The starting design is a 63-residue minibinder against dTTP/UTP pyrophosphatase from Gammaproteobacteria. All structures and outcomes here are computed predictions, plausible but unconfirmed by measurement.

Target sequence: MTTLILASASPRRKELLEQIGVHFSSLAVDIDESVRSGELPAVYVERLACEKAQAGFDRSGNPDVLVLGSDTSVVIDDRILGKPSSEDEAVAMLMSLSGKEHQVMTAIAVVGSGIKASQVVTTQVKFNVLDEKTCRQYWATGEPADKAGAYGIQGLGAVFVKSLSGSYTGVVGLPLTETAALLQKHGITIWHR

Starting design: QKKRKYKYEIFRDGNFQPYPASKKIKEKEAIKRAKYARKFYLENGFDLKYVRLYDKKGNLIFE

A model of the two together, with the target as the first chain:
């Protein structure tokens, strides 16, 4: 019997796994999330997913667990947009996305005894044209403060998204098609009651 | 060096991995990123067949 650990404190990722009926426990991990010199955004996000899963596996001390790690980045013009540190930074991020297409890259990784697998799921997201007043009103809601790229598609920021191509759940934080396939490959039951 | 568009092709674990193009970077930086990706996949136990870098005309710049 394989026990699944989610190596994440993200409420969105917990909710997404619960949504597809997966039994799991959560373990918060803390890793160095600095971008390394010469690192492609997709490689960065995959490395972080792998490192989170590995850290969770190492910390569990249990060879019989499978650990799921994940990381999400918002990328425009090869720039990784992190979480905004201020209103002005959030507004600058949102204005840089205005009327343009950007990528949301979410990596998933599993680590277990003799198991290491990962993949990156990229979604193209197109924003409506925004003005600065709207961006400041959005910041005032508090929603963007803890979101990469200063927005969340699952909440109030949904109104900024004109269209997307790829994985909606990947944009939220955990691409469920790919996650379910990866977990089932390693013996985790989905759609548990 | 002039900033240009570059495309990456990464084939690992029996699958083609689509990566977004770099739209405005110098060739030196694009090559550095391709080299980093190759090193990352080789060092982390992926079954890497290749990392390739192409310019906008489709010329192979790095393998």

The binder's first helix lies along target residues R36 to R47. From this helix, Y36 rests on target R36, G38, E39 and V43, F40 covers target V43 and R47, and Y41 hydrogen-bonds to target E46. From the binder's strands, R12 forms a salt bridge with the same glutamate, while Y8, Y19 and P20 meet target L40, A42 and M105, respectively. Binder S22 and R33 engage target D78.

Each round makes substitutions in the incumbent, the best binder design so far.

## Round 1: Y8M, Y36A, F46P

The Y8M, Y36A, F46P variant's predicted grip on the target is far looser than before. It has no reliable pose, so only the old contacts offer clues. Alanine removes the ring lying across the target's R36 to E39 loop, methionine replaces the ring against target L40, and proline constrains a binder loop. Any of these could contribute, and none is kept.

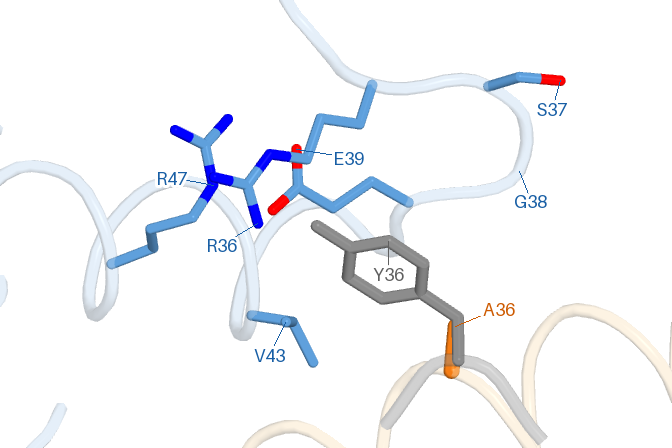
Y36A, with the old side chain in gray, the new one in orange and target residues, including R36, E39 and V43, in blue. Throughout, dashed lines are the polar contacts of just the one model drawn; the text counts only contacts that most of the models share.

## Round 2: Y19F

With Y19F, the binder's modelled hold on the target is essentially unchanged. Without its hydroxyl, this second-strand ring trades target A42 for L40, P41 and M105. Meanwhile, binder P20 leaves target M105 and binder S22 loses its hydrogen bond to target D78. Gains and losses may cancel, and the starting design stays.

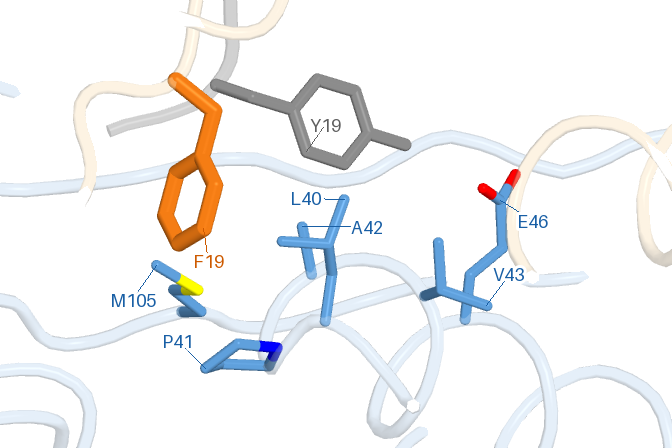
Y19F beside target L40, P41, A42 and M105.

## Round 3: S22P, Y41R

S22P with Y41R makes predicted binding deteriorate sharply, leaving no dependable placement. Proline cannot offer the loop serine's hydrogen bond to target D78. Arginine could in principle pair with target E46, but lacks the ring that lay against target V43. The two effects cannot be separated, and both substitutions are dropped.

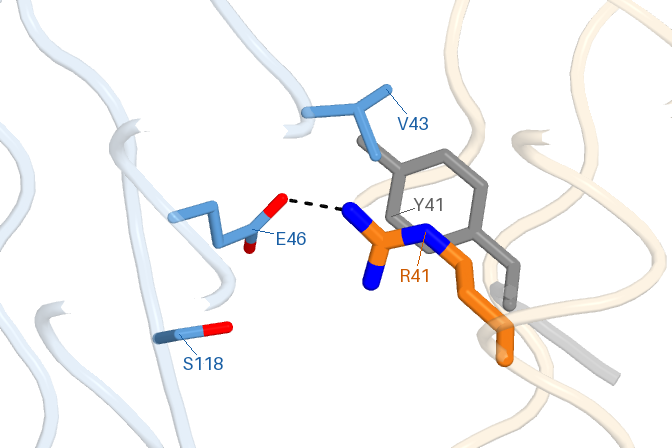
Y41R with target V43, E46 and S118.

## Round 4: F40I

The F40I variant's engagement with the target is expected to fade greatly. The phenylalanine lay against V43 and R47 on the target helix, and with isoleucine no convincing complex forms. Hydrophobicity alone seems insufficient here, perhaps because a shorter, branched side chain lacks the ring's reach and flat face. The binder keeps F40.

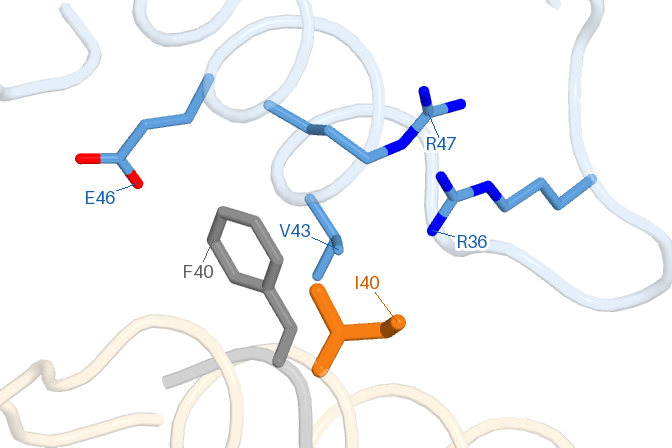
F40I facing target V43, E46 and R47.

## Round 5: R12F, F46W

Versus the incumbent, the R12F, F46W variant is predicted to be much the weaker binder. Its position on the target is uncertain. Phenylalanine can replace neither the arginine's salt bridge to target E46 nor its hydrogen bond to the backbone of target S118. That is a plausible cause, though tryptophan also adds bulk where binder F46 only grazed the target. Neither is retained.

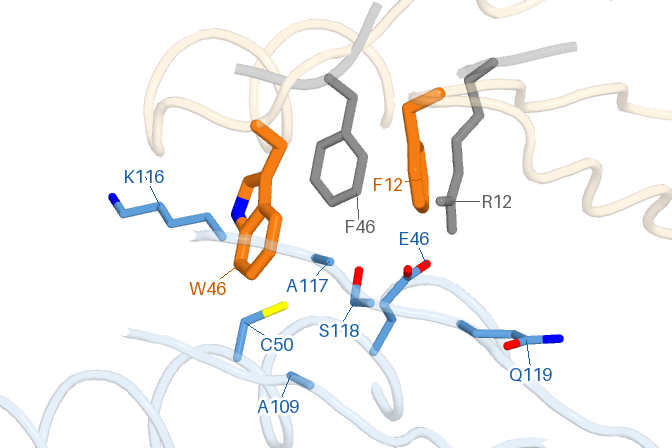
R12F and F46W near target E46, K116 and S118.

## Round 6: P18V, I25M, R33Q

The P18V, I25M, R33Q variant's computed grip is tighter than before. On the binder helix, Q33 keeps the packing against target G38 and L40 but gives up the salt bridge to target D78, which binder S22 now lies against. Binder V18 and M25 make no persistent contact, and P20 comes away from target M105. The salt bridge appears dispensable, but the contacts do not clearly explain the gain. This variant becomes the incumbent.

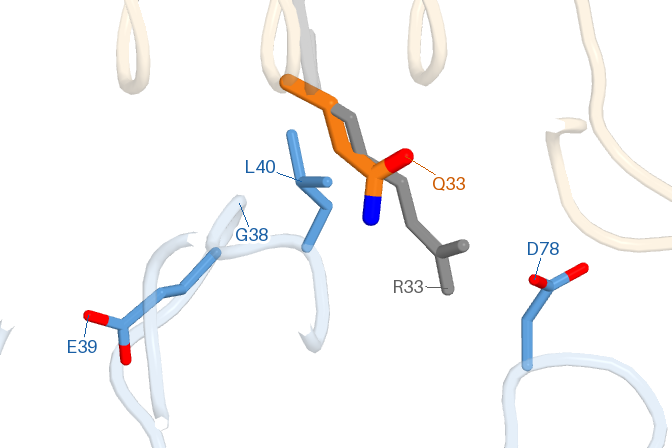
R33Q alongside target G38, L40 and D78.

## Round 7: Y19R, P20I

With Y19R and P20I, the predicted hold loosens drastically, and no trustworthy pose emerges. Binder Y19 sat against target A42, while P20 only brushed target D78. A charged arginine may suit the nonpolar patch poorly, or isoleucine may disturb the second strand's fit. The incumbent stands.

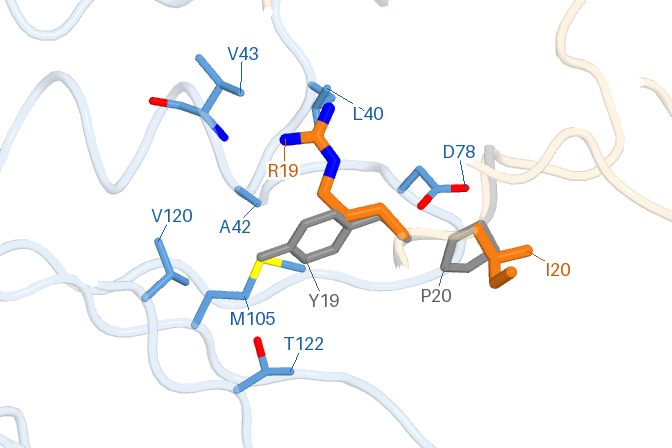
Y19R and P20I laid onto the earlier design's pose, near target A42, D78 and M105.

## Round 8: R12Q, Y36R

R12Q with Y36R sends modelled binding far below the incumbent's. The variant finds no settled position. Neutral glutamine cannot form the salt bridge to target E46, and arginine replaces the ring that spanned the target loop. Two well-connected residues change at once, so neither takes sole blame, and both substitutions are discarded.

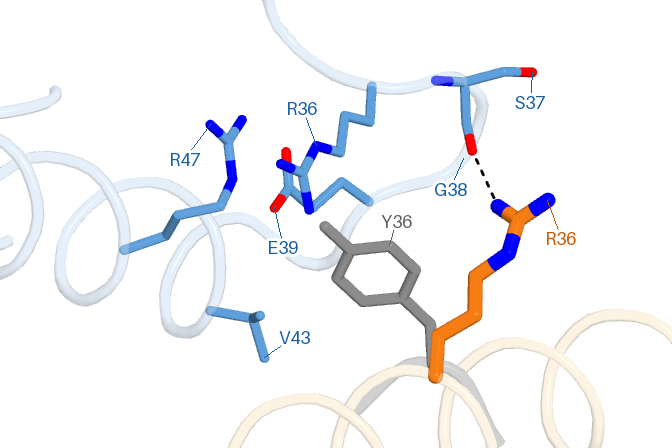
Y36R near target R36, G38, E39 and V43.

## Round 9: V18K, K32R, F40Y

The V18K, K32R, F40Y variant's engagement is predicted to fade. Binder Y40 still covers target V43 and R47 but no longer E46. Binder R32 hydrogen-bonds to target S37, while K18 makes no lasting contact. Despite new packing by binder M25 and F46, hydrogen bonds from Y36 to target E39 and from N44 to target K116 disappear. The helix substitutions may shift how it sits. The incumbent is unchanged.

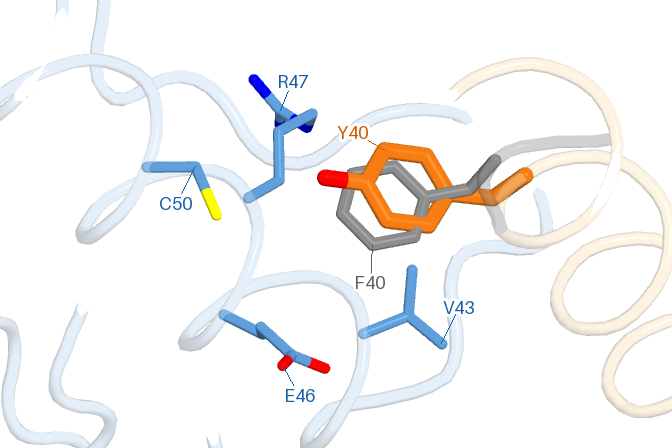
F40Y opposite target V43, E46, R47 and C50.

## Round 10: K2I, S22D, Y36H

Against the incumbent, the K2I, S22D, Y36H variant is computed to be the weaker binder. The smaller H36 touches target E39 but loses the tyrosine's hydrogen bond and wider packing. Binder D22 stays against target D78 without the backbone hydrogen bond, bringing like charges together. Binder I2 has no stable contact. These losses probably outweigh a new contact between binder Y19 and target M105, and the variant is set aside.

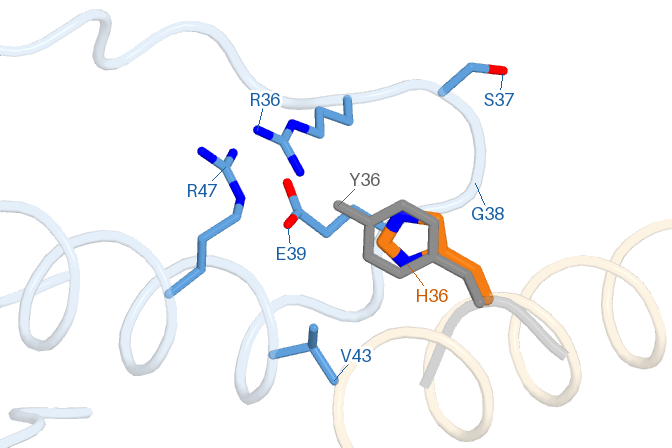
Y36H with target R36, G38, E39 and V43.

## Round 11: K7R, N15L

The K7R, N15L variant's modelled grip is tighter than before. On the second strand, L15 settles against target Q119, where asparagine made no consistent contact, and binder Y41 adds packing against target E46. Position 7 lacks a steady target partner as either lysine or arginine. Leucine plausibly extends the buried surface, although its effect is not isolated. Both substitutions carry forward.

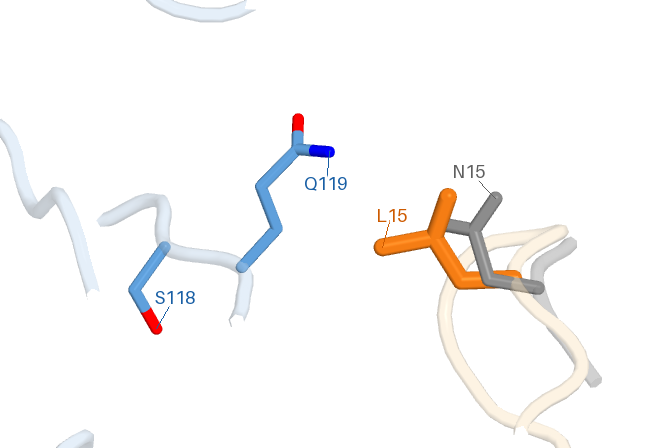
N15L next to target S118 and Q119.

## Round 12: R12I, F40V

With R12I and F40V, the hold is expected to loosen severely, and the binder cannot be placed reliably. Isoleucine removes the charge that paired with target E46, and valine removes the ring over target V43, E46 and R47. The result echoes earlier losses involving these positions, and neither substitution is kept.

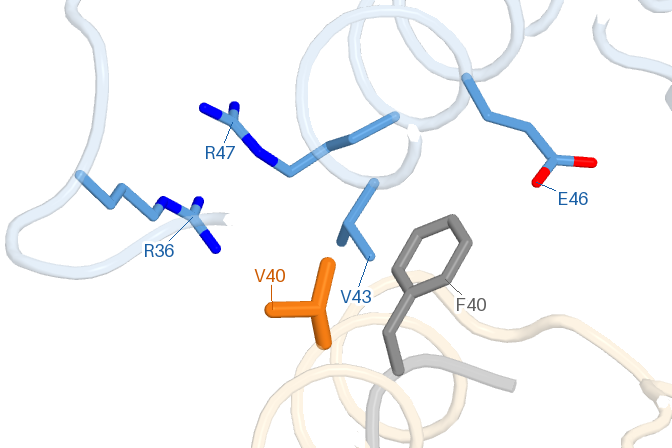
F40V facing target V43, E46 and R47.

## Round 13: Q17I, Y36W

Under Q17I and Y36W, predicted binding deteriorates steeply, with no credible pose to inspect. Binder Q17, on the second strand, hydrogen-bonded to the backbone of target V120, which an isoleucine side chain cannot do. Tryptophan stays aromatic but may be too bulky for the tyrosine's place by target G38 and E39. Either could be responsible, and the incumbent remains.

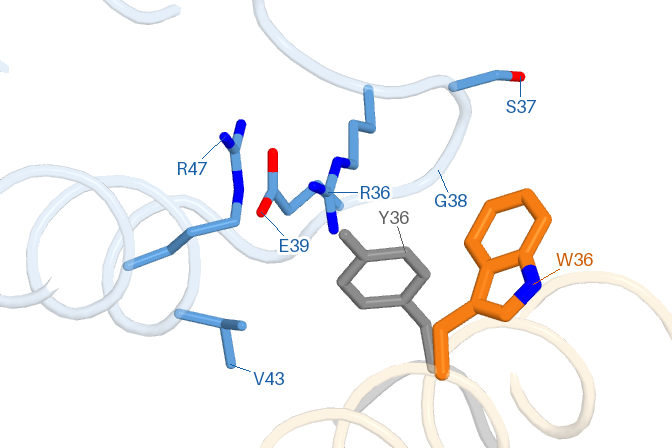
Y36W beside target R36, G38, E39 and V43.

## Round 14: P20G

The P20G variant's engagement is predicted to intensify. Proline had no regular target contact, and glycine only skims target D78. Nearby, binder S22 trades packing on that aspartate for hydrogen bonding, including through backbone, and binder M25 now leans on it. Target D77 loses a salt bridge with binder R4 and a backbone hydrogen bond with binder K23. Glycine's flexibility may let the following loop sit better against target D78. P20G joins the incumbent.

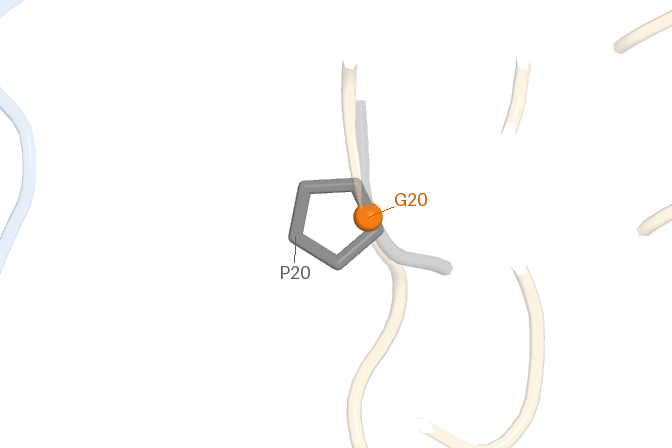
P20G, with no target residue near enough to be drawn.

## Round 15: I10H, F46M

Compared with the incumbent, the I10H, F46M variant is expected to be the weaker binder. Both positions remain marginal, with strand residue H10 near target L40 and V43 and loop residue M46 near target E46 and S118. Binder N44 gains packing on target K116, but binder S22 and M25 lose some of their contacts with the target's D77 and D78 loop. The cost may therefore be indirect. Both substitutions are dropped.

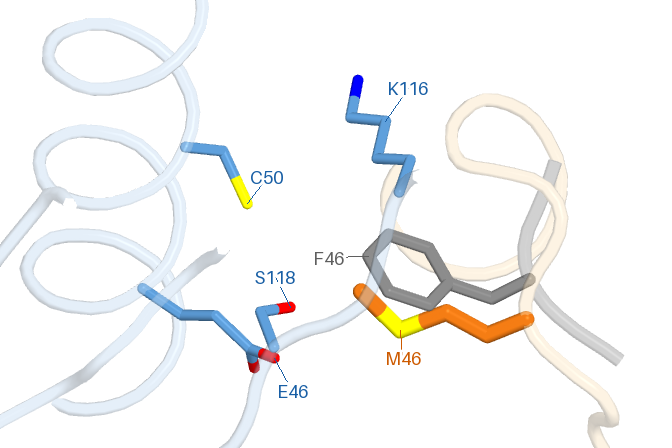
F46M near target E46, C50, K116 and S118.

## Round 16: Y36R

The Y36R variant's predicted grip is looser than before. Arginine lies against target S37 and G38 and hydrogen-bonds to the S37 backbone, but gives up target R36, E39 and V43. Binder S22 also slips off target D77. No salt bridge to target E39 appears, suggesting that the ring's coverage matters more than a complementary charge. The milder loss than in round 8 hints that R12Q mattered there, though the incumbents differ. The binder keeps Y36.

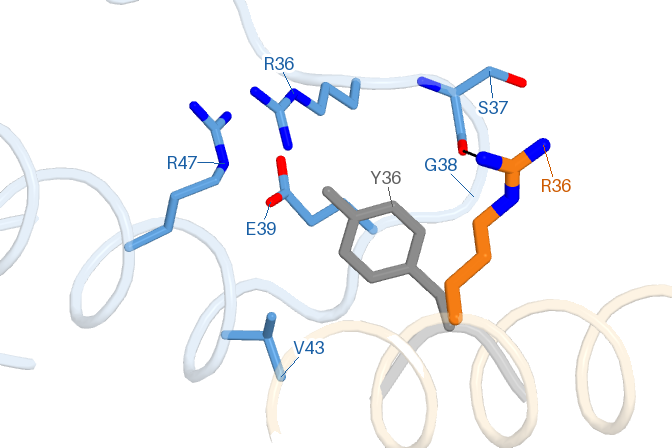
Y36R beside target S37, G38 and E39.

## The resulting design

The best design is the round 14 incumbent, carrying K7R, N15L, P18V, P20G, I25M and R33Q. It is predicted to bind far better than the start, with a confidently modelled interface.

Final design: QKKRKYRYEIFRDGLFQVYGASKKMKEKEAIKQAKYARKFYLENGFDLKYVRLYDKKGNLIFE

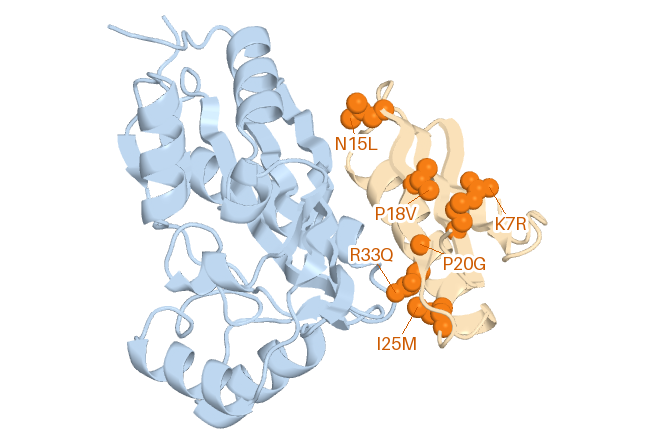
The whole final complex, with the target in pale blue, the binder in pale orange and side chains that differ from the start as orange spheres.

## What this target wants

The predictions favor an aromatic helix face: tyrosine at binder position 36 across the target's R36 to E39 loop, and phenylalanine at 40 over target V43, E46 and R47. Single substitutions support both choices. They also favor binder R12 and Y41 as polar partners for target E46, and rings at 8 and 19 against the nonpolar patch around target L40 and A42, though that evidence comes mostly from combined substitutions.

At the edges, the favored design has glycine at binder position 20, with S22 and M25 meeting target D78. Its L15 arrived with packing on target Q119, and its K32, Q33 and N44 reach target S37, L40 and K116, respectively.

The predictions argue against isoleucine at 40 and arginine at 36. Less directly, they disfavor the other replacements tried at those positions, removing the charge at 12, and placing proline or aspartate at 22 beside the target's acidic loop.